Nanobody design against a Phaeodactylibacter thioredoxin-like protein

The site on this thioredoxin-like fold domain-containing protein from Phaeodactylibacter posed a mixed chemical problem. Aliphatic side chains on a helix lay beside a loop with serines and exposed backbone, so a binder had to cover greasy surface without stranding polar groups. All structures and binding effects described here were computed, not measured.

Target sequence, possibly one domain of the protein: MNKILVLGLGNSRHRQLFRQLEDVVRELDLTAPIEQVMDVETILASGVSSIPAIIVNGKVFFDGKTNPTRAELRRLFLSVLASPSEH

Starting nanobody: EVQLVESGGGLVQAGESLRLSCAASGSDGPLELTGWYRQPPGKQREGVAAIDIGDNAGYAESVKGRFAISKANAKNTVYLQMNSLRPEDTAVYYCKVQINGVDYWGQGTQVTVSS

Folding the sequences together gives this model.
């Protein structure tokens, strides 16, 4: 159910962000598919202000000018995925 | 109110170049994620190129190496340099700009490439 989209057009920042996300997901032993979105039309329609961007379950998590650090990504995922989805 | 003025289209021969411009007037903010689409005759509109606020650019595979997107922030203008044009590049070209989180569309400019 959790789905991570990485939006980008294939430059080095985009590829670095994707690799960092893969590493963090693996280190945290998370079961969350990461999908790259590189279609120009889809990116332009997404509502993000900048690329590369991260969308988690339909919500923009990151679209800043500089890539987050590995530590920032780790904290972000721990805060989101550790938050109970308990009813 | 933001208005877009597109220019630079026309009829050219294969192998020639054109430069499209899309200028945003009435704007009080910088260009954000911005791009060009095209609609070939009888086909669906397709994305061609995008440039973000930090000048990172990307292209559809069919135009990589031939087209270059750029912008002039002081003029709130986005450009598409189209080199080595082919008959299959024939289309109506539309710019889309984002300013203050709002998307604006150009009216379209015809590009026709004859063999």
């Amino acid at each position: 159910m959790n789905k991570i989209l990485v939006l980008g057009l294939g430059n080095s920042r985009h590829r670095q962000l994707f690799r960092q996300l893969e590493d963090v997901v693996r280190e945290l032993d998370l079961t969350a598919p990461i999908e790259q979105v590189m279609d120009v039309e889809t990116i332009l329609a997404s509502g993000v202000s900048s690329i590369p961007a991260i969308i988690v379950n339909g919500k923009v998590f990151f679209d800043g000018k500089t890539n987050p650090t590995r530590a920032e990504l780790r904290r972000l995922f721990l805060s989101v995925l550790a938050s109970p989805s308990e009813h | 109110e933001v208005q877009l003025v597109e220019s630079g289209g026309g009829l050219v021969q294969a192998g020639e170049s054109l430069r499209l411009s899309c200028a945003a007037s009435g704007s009080d903010g910088p260009l954000e994620l911005t791009g060009w689409y095209r609609q070939p005759p009888g086909k669906q509109r397709e994305g061609v190129a995008a440039i973000d606020i930090g000048d990172n650019a990307g292209y559809a595979e069919s135009v990589k190496g031939r087209f270059a997107i750029s912008k002039a922030n002081a003029k709130n203008t986005v450009y598409l340099q189209m080199n080595s044009l082919r008959p299959e590049d024939t289309a109506v070209y539309y710019c889309k700009v984002q300013i203050n989180g709002v998307d604006y569309w150009g009216q379209g400019t015809q590009v026709t490439v004859s063999s």

Numbering runs sequentially along each chain, not by an antibody scheme. Every swap was made in the binder, on the parent sequence, meaning the best design up to that point.

One candidate carried Leu33Lys/Asp52Leu/Gly58Thr. Leu33 in CDR1 had rested on target Ile43 and Leu44. In CDR2, Asp52 had hydrogen-bonded to target Ser50 and the Ile51 backbone, while Gly58 grazed target Leu9. The model flagged the candidate as probably looser than the parent and found no reliable pose. Placing a charge on hydrophobic surface and removing a hydrogen-bond acceptor were both plausible causes.

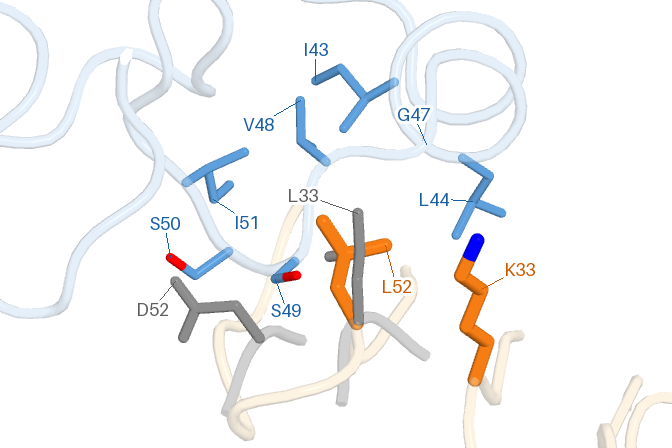
Asp52Leu and Leu33Lys near target Ile43, Leu44, Ser50 and Ile51, with old side chains gray, new ones orange and target residues blue. Here and below, any dashes link polar atoms that lie close in one sampled model; the text goes by what most predictions agree on, which may be fewer bonds.

Asp52His/Asn56Ile changed the same aspartate and a CDR2 asparagine that had hydrogen-bonded to target Asn11. Following these swaps, the complex showed impaired predicted binding. Its geometry was uncertain, perhaps because neither replacement could reproduce the original polar contacts.

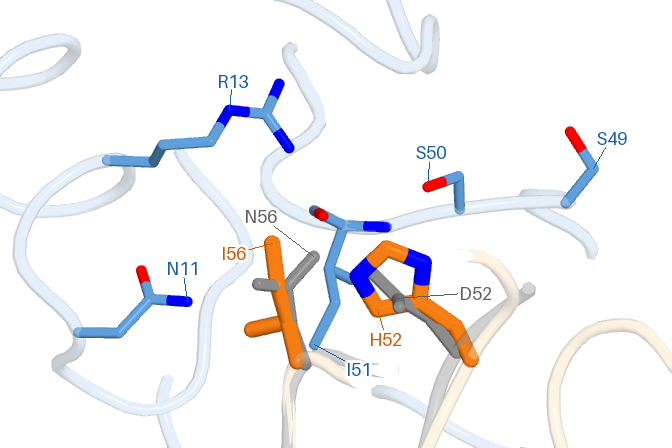
Asp52His and Asn56Ile overlaid on the parent pose near target Asn11, Ser50 and Ile51.

Thr34Lys/Lys96Trp altered a CDR1 residue that skimmed target Leu44 and a CDR3 lysine hydrogen-bonded to that leucine's backbone. With this pair, the modelled binder held the target less firmly. No dependable pose emerged, and a rigid indole may have been a poor substitute for lysine's long-reaching amine.

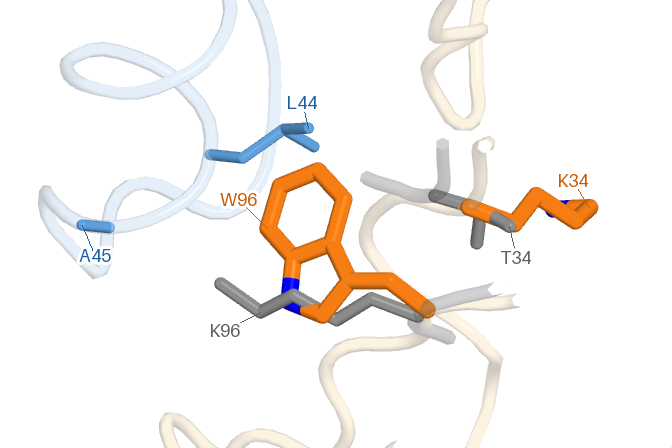
Lys96Trp and Thr34Lys overlaid on the parent pose near target Leu44 and Ala45.

Glu32Gln/Asp52Pro/Gly58Leu replaced the hydrogen-bonding aspartate and two residues that only brushed the target, Glu32 in CDR1 at Ser49 and Gly58 at Leu9. The combination appeared detrimental to predicted binding. The binder could not be placed with confidence; proline may have distorted CDR2 as well as removing the carboxylate.

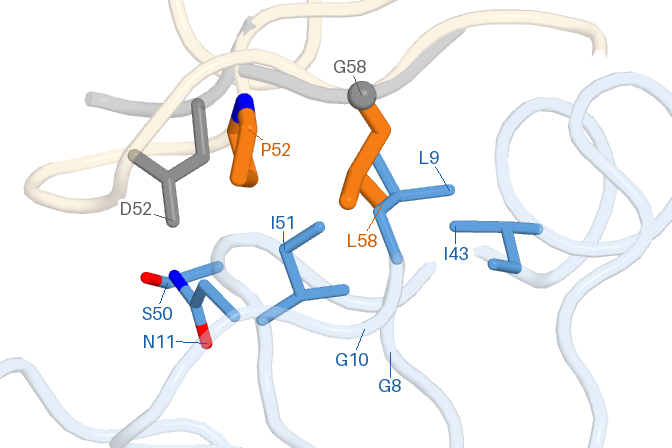
Asp52Pro and Gly58Leu overlaid on the parent pose near target Leu9, Ser50 and Ile51.

Gly58Thr/Tyr59Phe changed CDR2 neighbors in faint contact with target Leu9 and Val40, respectively. Per the model, it probably did not alter affinity, and the parent stayed. Thr58 settled against both target residues and Phe59 remained marginal, while binder Asn56 lost its bond to target Asn11. Gains and losses may have cancelled.

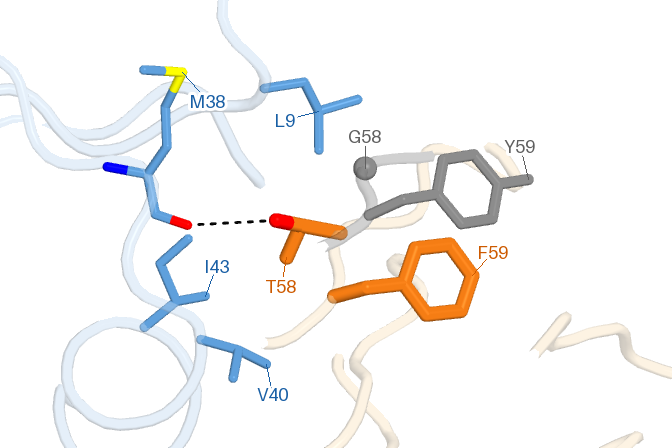
Gly58Thr and Tyr59Phe near target Leu9 and Val40.

Leu33His stood alone, replacing the leucine on target Ile43 and Leu44. In terms of predicted binding, it was a step backward. No convincing pose remained, which suggested that a polar, flat ring suited this aliphatic patch poorly.

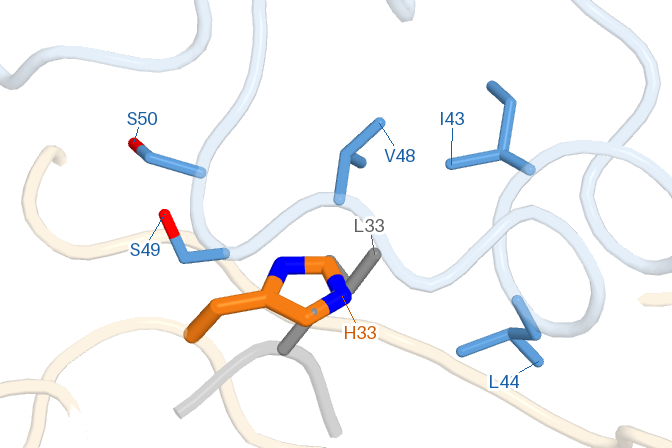
Leu33His near target Ile43, Leu44 and Val48.

Leu33Tyr/Gly58Tyr put aromatic rings in place of that leucine and the glycine beside target Leu9. It was flagged as probably looser than the parent. The model settled on no arrangement, possibly because one or both rings were too bulky.

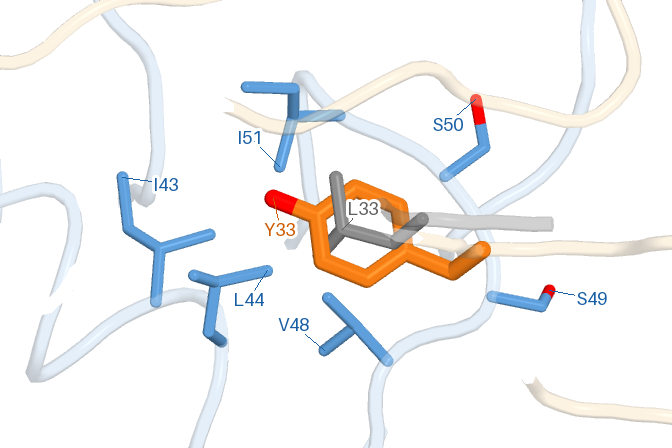
Leu33Tyr near target Ile43, Leu44 and Ser50.

Gly35Leu/Asn56Asp changed a CDR1 glycine at the edge of target Leu44 and the asparagine bonded to target Asn11. Afterward, the complex showed essentially unchanged predicted binding, and the parent was retained. The pose shifted: Leu35 met target Leu44, Asp56 lay against target Arg13, and binder Arg45 formed a salt bridge with target Glu41. Binder Ala50 and Lys96 lost their contacts with target Leu44, so the shift seemed an even trade.

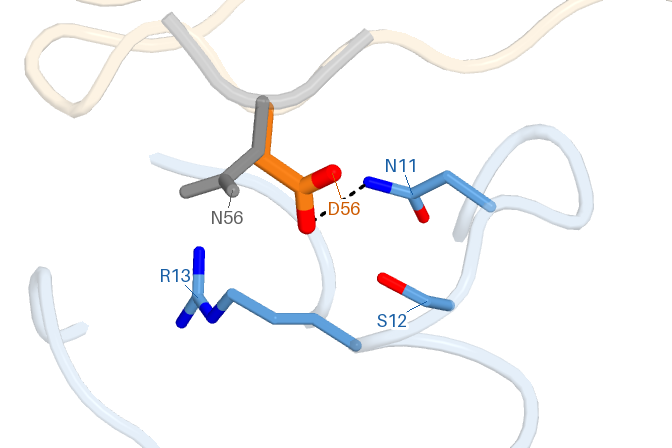
Asn56Asp near target Asn11 and Arg13, with the old binder overlaid on the new pose.

Leu33Phe/Asp52Asn/Gly58Ser revisited the leucine on the target helix, the aspartate on the target loop and the glycine by target Leu9. With these swaps, the binder was expected to hold the target less firmly. Its pose was unresolved. Phenylalanine's failure to help hinted that hydrophobicity alone was insufficient at position 33, although losing the Asp52 charge could equally have been responsible.

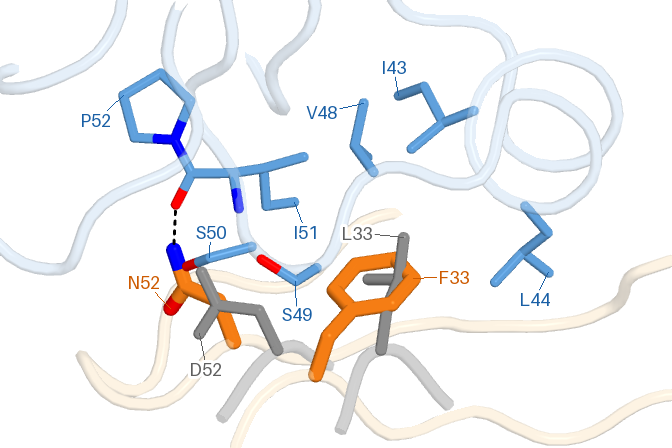
Leu33Phe and Asp52Asn near target Ile43, Leu44, Ser50 and Ile51.

Leu33Met/Gln98Met replaced the leucine on target Ile43 and Leu44 and a CDR3 glutamine that skirted target Gly47, Val48 and Ser49. The pair appeared beneficial to predicted binding and became the parent sequence. Met33 reached target Ile43 and the stretch from Val48 to Ile51, while Met98 covered target Gly47 and Val48. Binder Glu32 gained a hydrogen bond to target Ser49, and Asn56 lost its bond to target Asn11. Flexible, unbranched side chains probably followed the loop's contour well, though neither swap was tested alone.

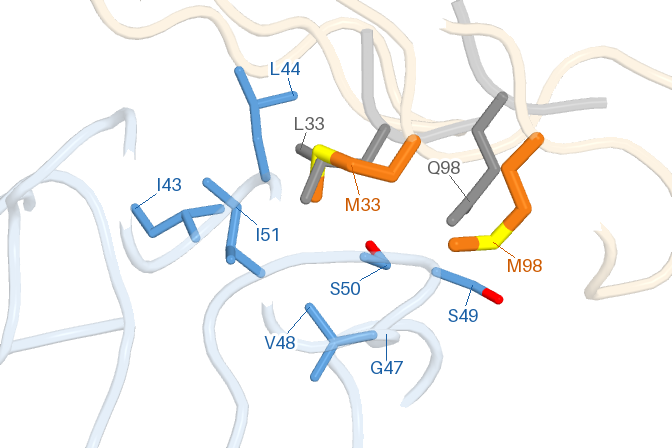
Leu33Met and Gln98Met near target Ile43 and the loop from Gly47 to Ile51.

Gly35Ser/Asp52Thr/Asn56Leu changed the glycine near target Leu44, the aspartate bonded to target Ser50 and Ile51, and an asparagine now just grazing target Leu9 and Ile51. Per the model, it probably lowered affinity sharply. No trustworthy pose was found, and the missing Asp52 carboxylate was again a suspect.

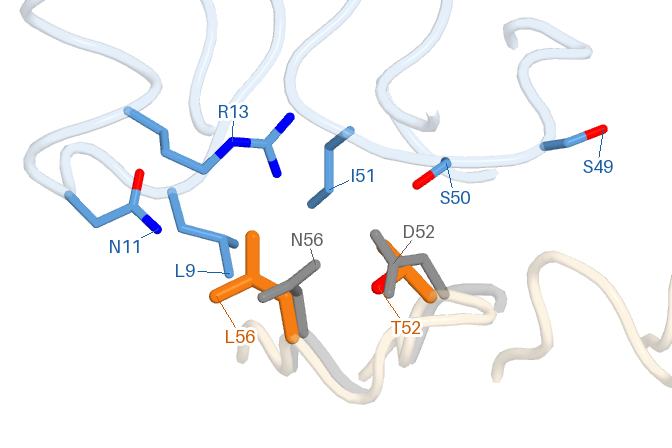
Asp52Thr and Asn56Leu overlaid on the parent pose near target Leu9, Ser50 and Ile51.

Glu32Gln/Asn56Lys/Lys96Met altered the glutamate bonded to target Ser49, the lightly engaged asparagine, and the lysine bonded to the target Leu44 backbone. For predicted binding, this was a large step backward. The complex had no well-defined geometry. Methionine could not supply lysine's hydrogen bond, but the other swaps may also have contributed.

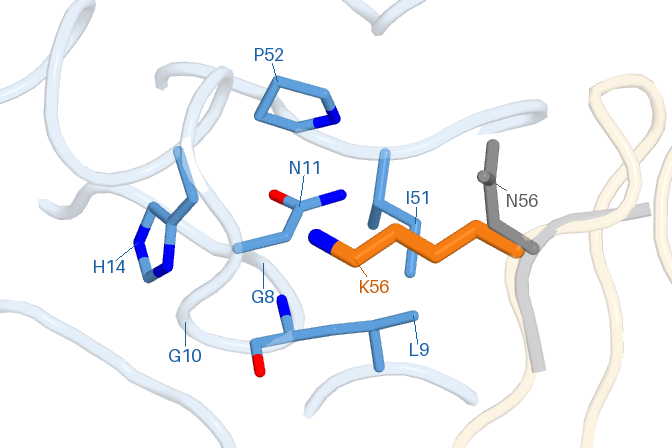
Asn56Lys overlaid on the parent pose near target Leu9, Asn11 and Ile51.

Ala50Leu enlarged a CDR2 residue that had rested on target Leu44. It was flagged as probably tighter than the parent and was carried forward. Leu50 contacted target Val40, Ile43 and Leu44, and binder Met33 now reached target Leu44 too. This lone swap most likely filled space against the helix that a methyl group had left empty.

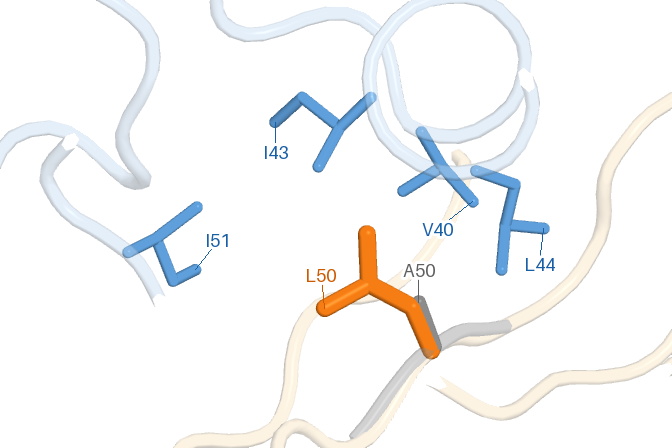
Ala50Leu near target Val40, Ile43 and Leu44.

Gly35Pro/Ile53Arg/Ala57Asn changed the glycine near target Leu44, a CDR2 isoleucine with a backbone hydrogen bond to target Ser49, and a CDR2 alanine grazing target Leu9. Following these swaps, the complex showed severely impaired predicted binding. Pro35 touched target Leu44 and Asn57 stayed peripheral, but Arg53 lay against target Lys65, and binder Glu32 and Lys96 lost their hydrogen bonds. Repulsion between the positive charges and strain from proline were both possible causes.

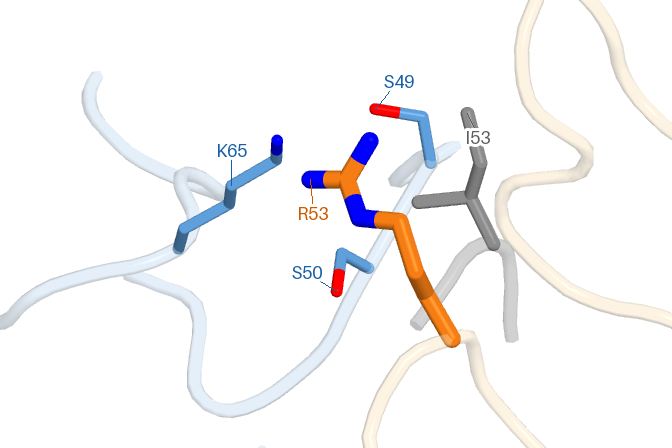
Ile53Arg near target Ser49, Ser50 and Lys65.

Thr34Tyr/Gly58Val/Met98Phe enlarged two marginal residues, near target Leu44 and near target Leu9 and Val40, and replaced the methionine on target Gly47 and Val48. With these swaps, the modelled binder held the target far less firmly. No credible pose resulted, perhaps because the rigid rings crowded the interface.

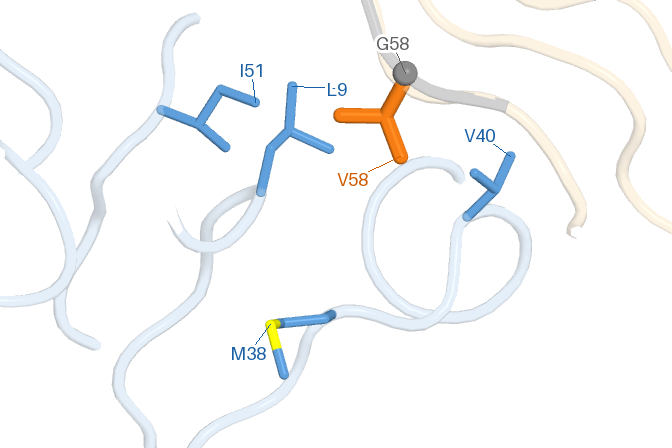
Gly58Val overlaid on the parent pose near target Leu9 and Val40.

Asn56Arg/Lys96Ile/Met98Gln replaced residues touching target Ile51, the target Leu44 backbone, and target Gly47 and Val48, respectively. It appeared strongly detrimental to predicted binding. The binder adopted a different pose, with Gln98 bonded to the target Leu9 backbone and Arg56 and Ile96 making only glancing contact. Losing both CDR3 contacts may have undone the original orientation.

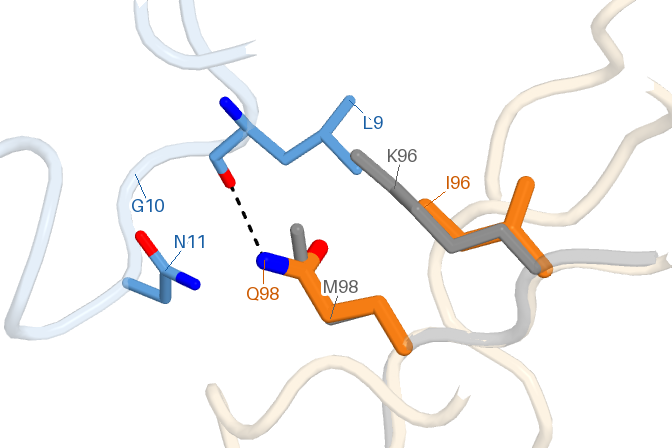
Met98Gln and Lys96Ile near target Leu9, Gly10 and Asn11, with the old binder overlaid on the new pose.

Ala57Asn/Gly58Val/Tyr59Trp changed three CDR2 residues on the fringe of target Leu9 and Val40. Per the model, it probably lowered affinity. Val58 packed against both, Asn57 and Trp59 stayed marginal, and binder Asn56 gained a bond to the target Ile51 backbone. Binder Asp52, however, lost its bond to target Ser50, which may have outweighed the additions.

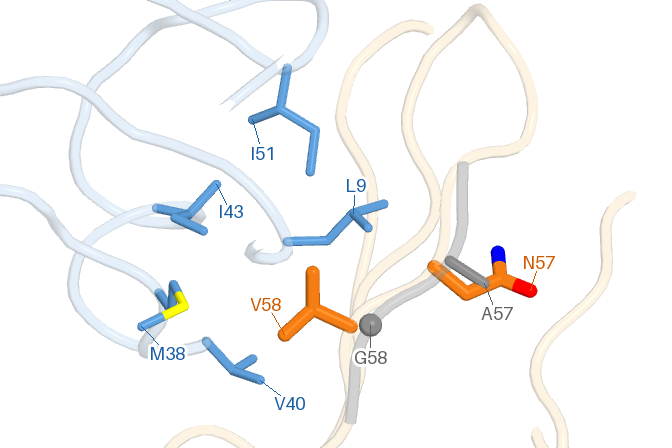
Gly58Val and Ala57Asn near target Leu9, Val40 and Ile51.

Tyr59Leu/Asn100Arg/Gly101Arg replaced the tyrosine skimming target Val40 and two CDR3 residues with no steady target contact. In terms of predicted binding, it was an improvement, and it became the parent sequence. Arg101 formed a salt bridge with target Asp63, while Arg100 stayed free and Leu59 marginal. Binder Met33 and Asn56 gained hydrogen bonds to the backbone of target Ser49 and Ile51, respectively, as binder Glu32 and Ile53 lost theirs to target Ser49. The new charge pair was a likely contributor, though it was never isolated.

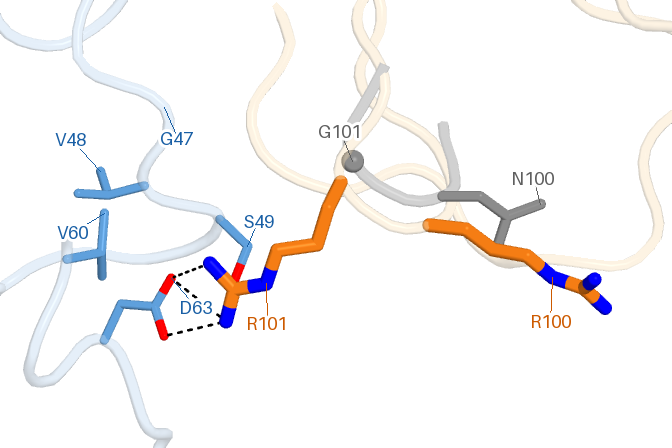
Gly101Arg and Asn100Arg near target Ser49, Val60 and Asp63.

The best design overall carried Leu33Met/Ala50Leu/Tyr59Leu/Gln98Met/Asn100Arg/Gly101Arg. It had a confidently modelled interface and was predicted to bind far better than the starting nanobody.

Final sequence: EVQLVESGGGLVQAGESLRLSCAASGSDGPLEMTGWYRQPPGKQREGVALIDIGDNAGLAESVKGRFAISKANAKNTVYLQMNSLRPEDTAVYYCKVMIRRVDYWGQGTQVTVSS

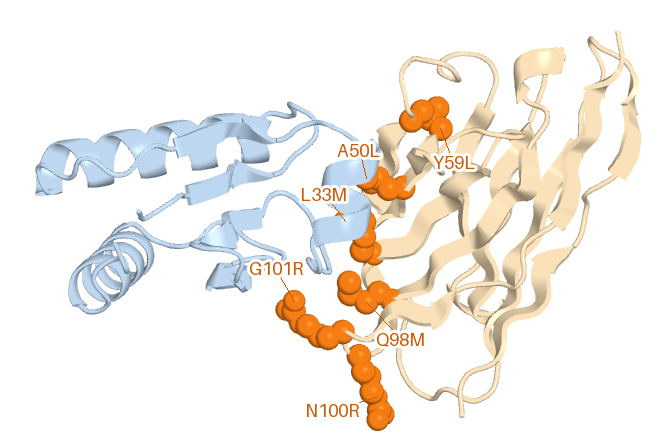
The whole final complex, with the target pale blue, the binder pale orange and side chains differing from the start as orange spheres.

The predictions favored aliphatic cover for target Val40, Ile43 and Leu44, most clearly from leucine at binder position 50, and flexible methionines at binder positions 33 and 98 along the target loop from Gly47 to Ile51. Around that core, they favored binder Asp52 for target Ser50 and the Ile51 backbone, binder Lys96 for the target Leu44 backbone, and binder Arg101 opposite target Asp63. Every candidate that replaced Asp52 or Lys96 fared worse, although each carried other swaps too.

The predictions disfavored rings or lysine at binder position 33 and, more tentatively, bulky aromatics at binder positions 34 and 98 and positive charge beside target Lys65. The hydrogen bond to target Asn11 seemed dispensable, and extra packing on target Leu9 from binder position 58 brought no net predicted gain.